Student: The target is a DNA-binding protein from Alphaproteobacteria: MMKLRTAAQYCDLAPANFMREVAAGRLSLPVQLGGDDHWDREALDLDLSRLSGAVDDWRKDQPGLAAA

The starting nanobody, numbered sequentially, is: QVQLQESGGGLVQAGGSLRLSCTASGRTSSIKAAGWFRQAPGKDREFVAAILLRQGVSDNAGSVKGRFTISRDNAKNTVYLQMNSLKPEDTAVYYCAAAGPGGRGGLEGYDYWGQGTQVTVSS

This is the structural model for those sequences.
């Protein structure tokens, strides 16, 4: 679990840019731990793999959400 | 659980403006992010804009950057999408969506969805 500075550095982003990617939904949302936002490293790894094209873009292949 | 209700859709001429509203009810304190998605007939649902409710940080899809603005009013549990300079290609059903703590990146991180509101932009 990483706080903002560490999580942003892990993704090689300035903290403001890291939060913009979280807002965009490209990076996972944090959880509260000890009164601060913390990010799971493995969740960020999966996010980065998806963005690099290593994981299929599931948004295109999710028909159940379209029916809702 | 959380329920989302969109409003503000309708018919508008190209170049015009609309403001969509999304009001949350239920366990709204669990919502950490909210956003707008849209789906035109025969197309995949696409991201439009989203905002982190506590931080106020937002982002827009490139196709709407400079024209659409997302904002929030946490006291009213409401998120807005101001749509300016509307084009016929903006015609779609617009869905409000919300995510709780630890939501994964991508669409699967959004747990709550509204029913959608139709926006039609005539030429």
């Amino acid at each position: 679990m990483m706080k903002l500075r560490t999580a942003a550095q892990y993704c090689d982003l300035a903290p403001a840019n890291f939060m913009r990617e979280v807002a965009a939904g490209r990076l996972s949302l944090p959880v509260q731990l000890g009164g601060d936002d913390h990010w799971d490293r493995e969740a960020l790894d999966l996010d980065l793999s998806r963005l690099s094209g290593a994981v299929d873009d599931w948004r295109k292949d999710q028909p159940g959400l379209a029916a809702a | 659980q959380v329920q989302l209700q969109e409003s503000g859709g309708g018919l508008v001429q190209a170049g015009g403006s609309l403001r969509l509203s999304c009001t949350a009810s239920g366990r709204t304190s669990s919502i950490k992010a909210a956003g707008w998605f849209r789906q035109a007939p025969g197309k995949d649902r696409e991201f439009v804009a989203a905002i982190l409710l506590r931080q106020g940080v937002s982002d827009n899809a490139g196709s709407v950057k400079g024209r659409f603005t997302i904002s929030r009013d946490n006291a009213k549990n409401t998120v807005y999408l101001q749509m300016n300079s509307l084009k016929p290609e903006d015609t779609a059903v617009y869905y409000c969506a919300a995510a709780g703590p630890g939501g994964r990146g991508g669409l699967e991180g959004y747990d709550y969805w509204g029913q959608g509101t139709q926006v039609t932009v005539s030429s």

Tutor: All structures and binding changes here are predictions, not measurements.

Student: Does editing the binder's Gly106 to Phe, in CDR3, compromise recognition of the target?

Tutor: No, predicted recognition is about the same, so the starting design remains the template, the design each step builds on. It has no reliably placed binding pose. Phe106 rests against target Ala23, Ala24, Gly25 and Leu29, without evident benefit.

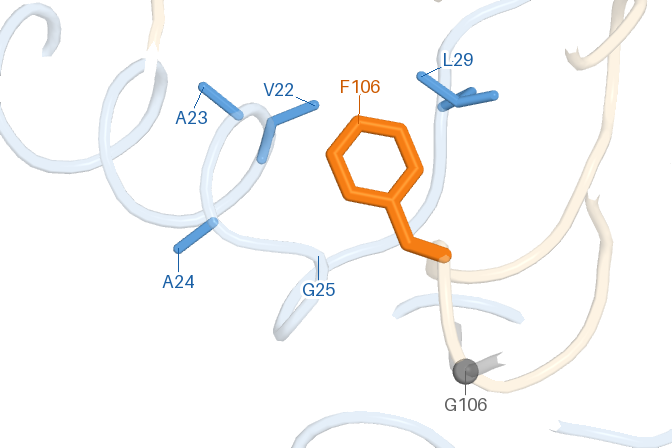
Gly106 to Phe near target Ala23, Ala24, Gly25 and Leu29, with the old binder overlaid on the new pose (old side chain gray, new orange, target blue). The close-ups each come from a single predicted structure, whose polar contacts are dashed; the discussion ignores those that don't recur across predictions.

Student: Do Gly103 to Ala and Gly105 to Ala, both in CDR3, weaken or strengthen binding?

Tutor: They strengthen predicted binding and enter the template. A defined pose appears: Ala103 lies against target Leu29, their backbones hydrogen-bonded. Ala105 contacts target Arg26 and Leu27, and its backbone bonds to Ser28 and Arg50. Alanine probably stiffens the loop while adding a little packing surface, though neither edit can be credited alone.

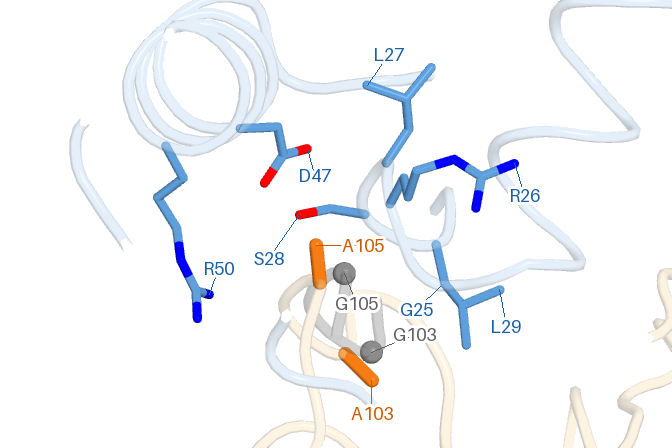
Gly103 to Ala and Gly105 to Ala beside target Arg26, Leu27, Ser28, Leu29 and Arg50.

Student: Is the variant with Leu52 to Ile in CDR2 and Leu107 to Met in CDR3 predicted to bind more strongly or more weakly?

Tutor: Neither, so the template stays. Ile52 keeps leucine's contacts with target Val22 and Ala23 and adds Met19, suggesting that either hydrophobic shape fits. Neither residue at binder position 107 makes lasting contact.

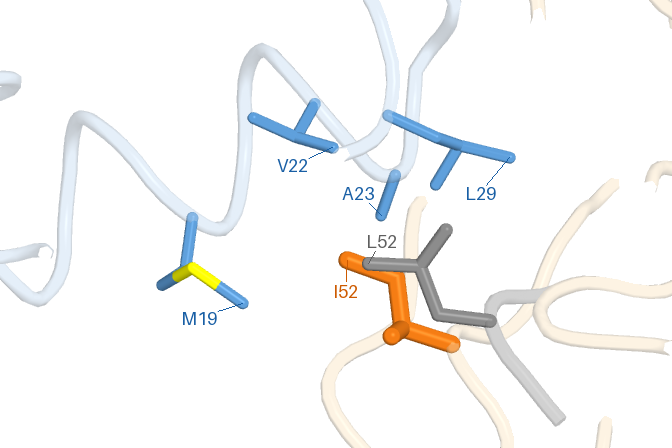
Leu52 to Ile beside target Met19, Val22 and Ala23.

Student: Do Ala103 to Thr and Leu107 to Pro compromise recognition?

Tutor: No, modelled recognition holds steady, and neither is kept. Thr103 preserves the contacts with target Leu29 and adds a backbone bond to Ser28, while Pro107 stays unengaged. Binder Lys32 gains target Leu29 and Pro30, but binder Gly102 and Ala105 lose backbone bonds, so gains and losses may cancel.

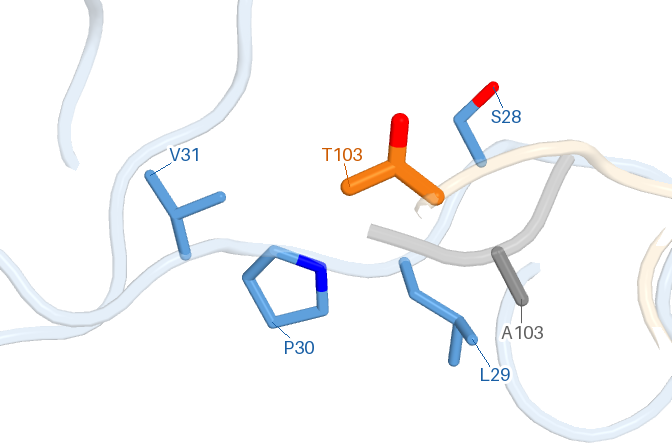
Ala103 to Thr beside target Ser28, Leu29 and Pro30.

Student: Does Asp59 to Trp, in CDR2, weaken or strengthen binding?

Tutor: It weakens predicted binding and is dropped. Asp59 sits against target Ala23 and Ala24, whereas the variant has no dependable pose. The indole is probably too bulky for that helix surface.

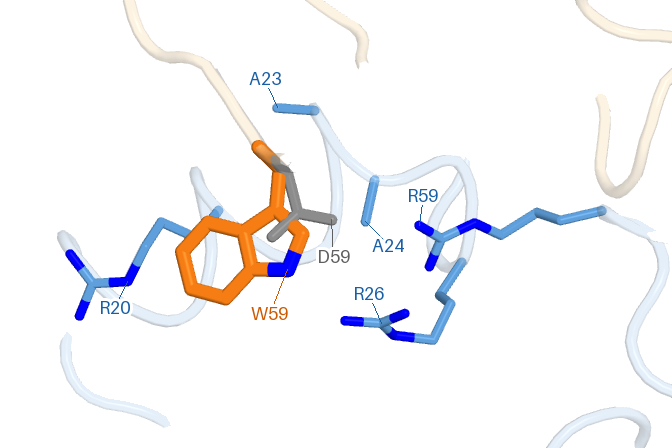
Asp59 to Trp, overlaid on the earlier pose, near target Arg20, Ala23 and Ala24.

Student: Is Gly102 to Arg, in CDR3, predicted to strengthen or weaken binding?

Tutor: Predicted to weaken it, so glycine stays. Gly102 shares a backbone hydrogen bond with target Pro30; with arginine, the binder cannot be placed reliably. That close approach may leave no room for a side chain.

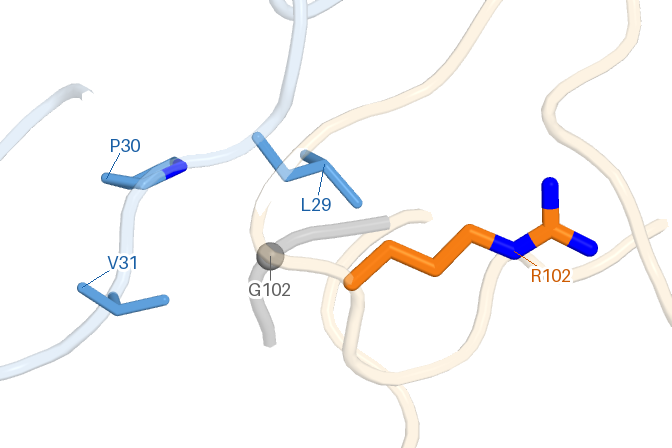
Gly102 to Arg near target Leu29, Pro30 and Val31.

Student: Do Gly102 to Asn and Ala105 to Gly compromise recognition?

Tutor: Yes, predicted recognition suffers, and the template stands. Asn102 loses target Pro30, and binder Ala103 loses its backbone bond to Leu29. Gly105 retains only the bond to target Ser28. A new salt bridge from binder Asp59 to target Arg26 apparently cannot compensate. Either edit could be responsible.

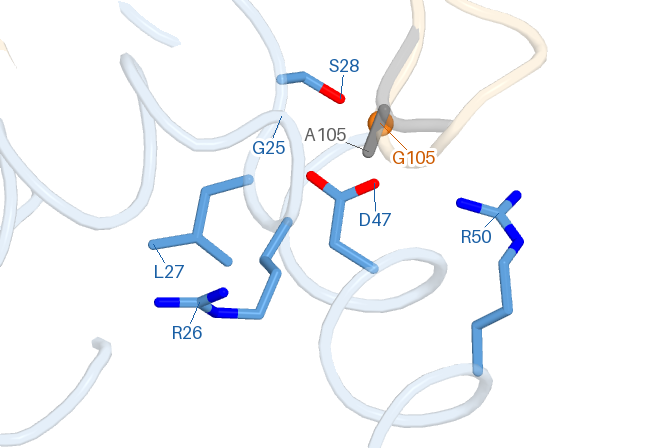
Ala105 to Gly beside target Arg26, Leu27, Ser28 and Arg50.

Student: Does Asp59 to Thr weaken or strengthen binding?

Tutor: It weakens computed binding and is discarded. Thr59 keeps target Ala24 and bonds to the backbone of Arg20, but loses Ala23. Its branched side chain may fit awkwardly, though the contacts don't settle this.

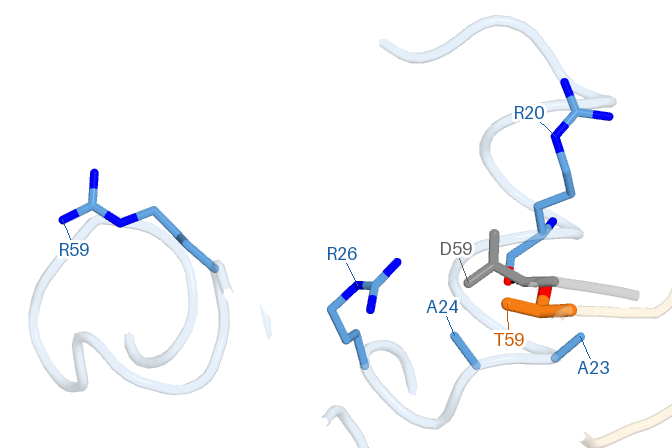
Asp59 to Thr beside target Arg20, Ala23 and Ala24.

Student: Are Ser58 to Leu in CDR2 and Ala99 to Phe in CDR3 predicted to strengthen or weaken binding?

Tutor: Predicted to weaken it, so neither carries forward. Ser58 only grazes target Arg20 and Ala23, as Ala99 does Leu29, and the variant lacks a convincing pose. One or both larger side chains may crowd the interface.

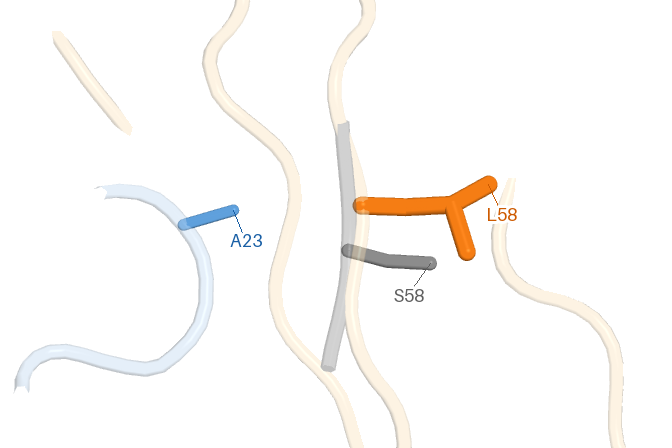
Ser58 to Leu near target Ala23.

Student: Does Gln55 to Tyr, in CDR2, compromise recognition?

Tutor: No, predicted recognition improves, and this step updates the template. Like glutamine, tyrosine contacts target Met19 and hydrogen-bonds to Asp37. The gains are nearby: binder Lys32 and Arg54 form salt bridges with target Asp37 and Asp36 respectively, and binder Leu52 reaches Met19. The rigid ring may help seat these neighbours.

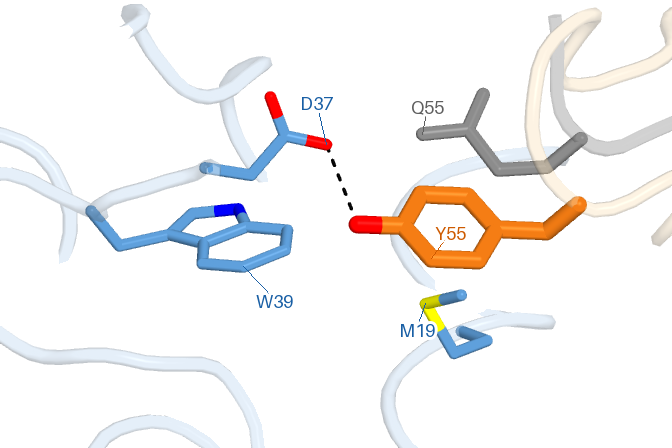
Gln55 to Tyr beside target Met19, Asp37 and Trp39.

Student: Does Ala50 to Pro, in CDR2, weaken or strengthen binding?

Tutor: It weakens modelled binding, so alanine stays. Proline presses on target Ala23, which alanine only brushes, while binder Asp59 trades Ala23 for a salt bridge with target Arg26. Proline may crowd the site or distort the backbone.

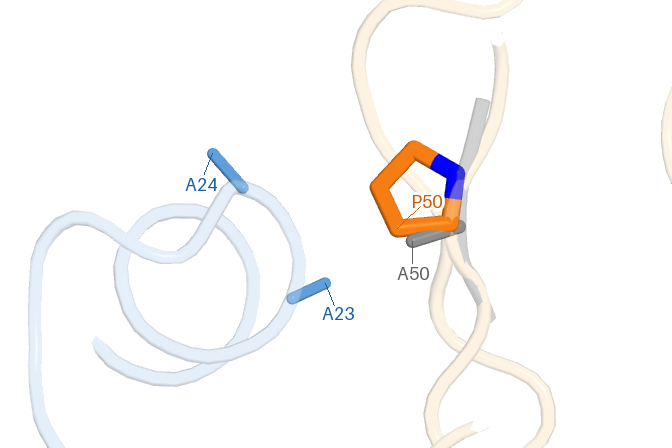
Ala50 to Pro beside target Ala23 and Ala24.

Student: Is Gly102 to Leu predicted to strengthen or weaken binding?

Tutor: Predicted to weaken it greatly, and it is dropped. Leu102 loses the backbone bond to target Pro30 and merely skims Leu29. Binder Ala103 also lets go of Leu29, and binder Arg104 of target Ala43. This loop seems to need glycine's small size or backbone freedom.

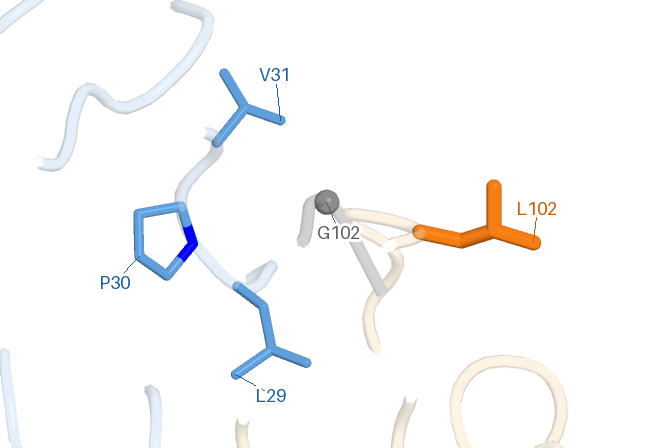
Gly102 to Leu near target Leu29, Pro30 and Val31.

Student: Does Ala50 to Tyr compromise recognition?

Tutor: Yes, predicted recognition is severely compromised, and the template stands. Alanine's light touch on target Ala23 gives way to an uncertain pose. Together with the proline step, this suggests very little room here.

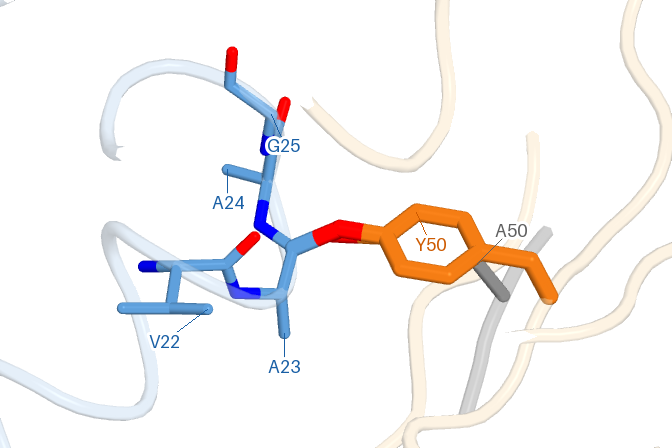
Ala50 to Tyr near target Val22, Ala23, Ala24 and Gly25.

Student: Do Tyr55 to His and Gly106 to Ser weaken or strengthen binding?

Tutor: They weaken predicted binding, and neither is kept. His55 retains target Met19 but loses the hydrogen bond to Asp37, while Ser106 loses glycine's backbone bond to target Gly25. The pose shifts and CDR3 contacts rearrange, so the two effects can't be separated.

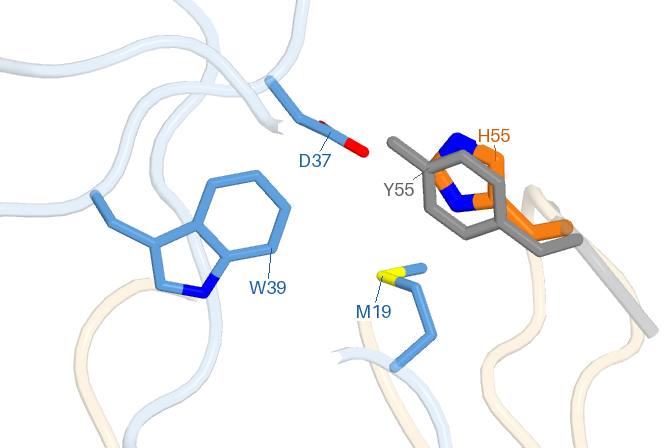
Tyr55 to His near target Met19, Asp37 and Trp39.

Student: Is Asp59 to Ser predicted to strengthen or weaken binding?

Tutor: Predicted to strengthen it, and it joins the template. Serine keeps the contacts with target Ala23 and Ala24, and the binder's framework Phe47 now reaches Ala24. Being smaller than aspartate, threonine or tryptophan, serine may let the helix settle closer.

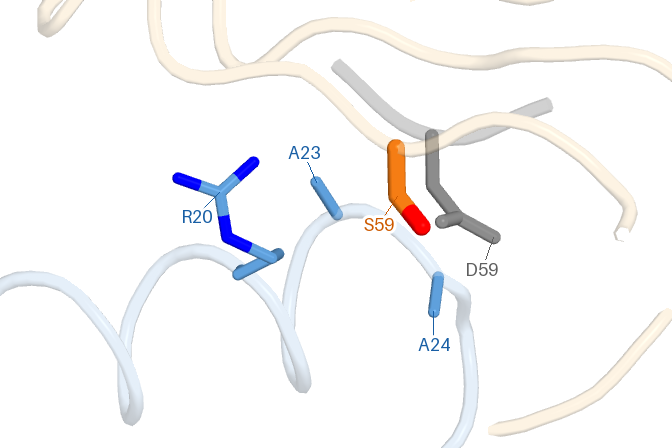
Asp59 to Ser beside target Arg20, Ala23 and Ala24.

Student: Does Asp111 to Ala, in CDR3, compromise recognition?

Tutor: No, computed recognition is essentially unaffected, and the template is unchanged. Neither residue steadily touches the target. Binder Phe47 loses target Ala24, so that contact alone may not explain the previous step's gain.

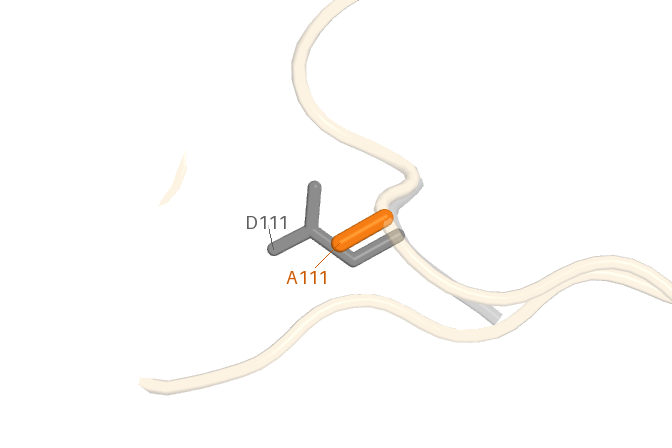
Asp111 to Ala, with no target residue near enough to draw.

Student: Does Leu107 to Met alone weaken or strengthen binding?

Tutor: Neither; predicted binding is steady, and leucine stays. It scarcely reaches target Gly64, and methionine makes no lasting contact, so little seems at stake.

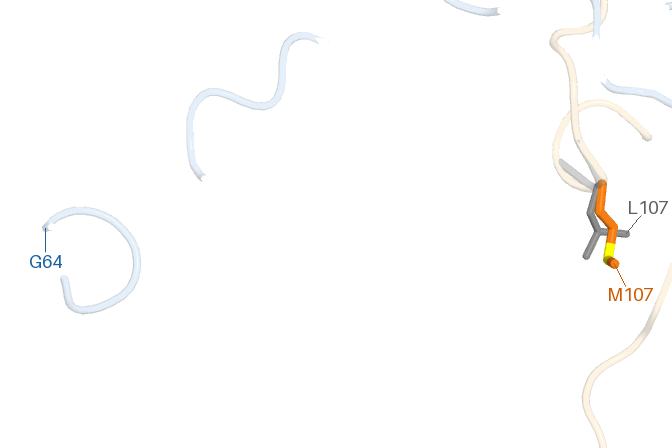
Leu107 to Met near target Gly64.

Student: Which design is best overall?

Tutor: The template carrying Gln55 to Tyr, Asp59 to Ser, Gly103 to Ala and Gly105 to Ala. It is predicted to bind far better than the start, with moderate confidence in its interface: QVQLQESGGGLVQAGGSLRLSCTASGRTSSIKAAGWFRQAPGKDREFVAAILLRYGVSSNAGSVKGRFTISRDNAKNTVYLQMNSLKPEDTAVYYCAAAGPGARAGLEGYDYWGQGTQVTVSS

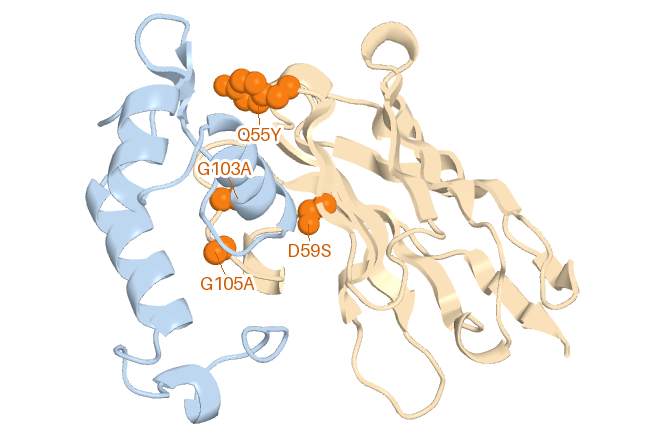
The final complex, target pale blue and binder pale orange, with side chains that differ from the start as orange spheres.

Student: What does this target want from a binder?

Tutor: The predictions favor a CDR3 that hydrogen-bonds through its backbone to the target loop from Gly25 to Pro30. Small residues suit this: Gly102, Ala103, Ala105 and Gly106, with threonine apparently tolerated at 103.

Against the target helix from Met19 to Ala24, they favor a hydrophobic residue at binder position 52 and small ones at 50 and 59. Binder Tyr55 supplies both packing on target Met19 and a hydrogen bond to Asp37, while the binder's positive Lys32 and Arg54 meet the acidic patch of target Asp36 and Asp37.

They disfavor replacing binder Gly102, enlarging Ala50, or putting threonine or tryptophan at 59. The edits tried at binder positions 107 and 111 appear to matter little.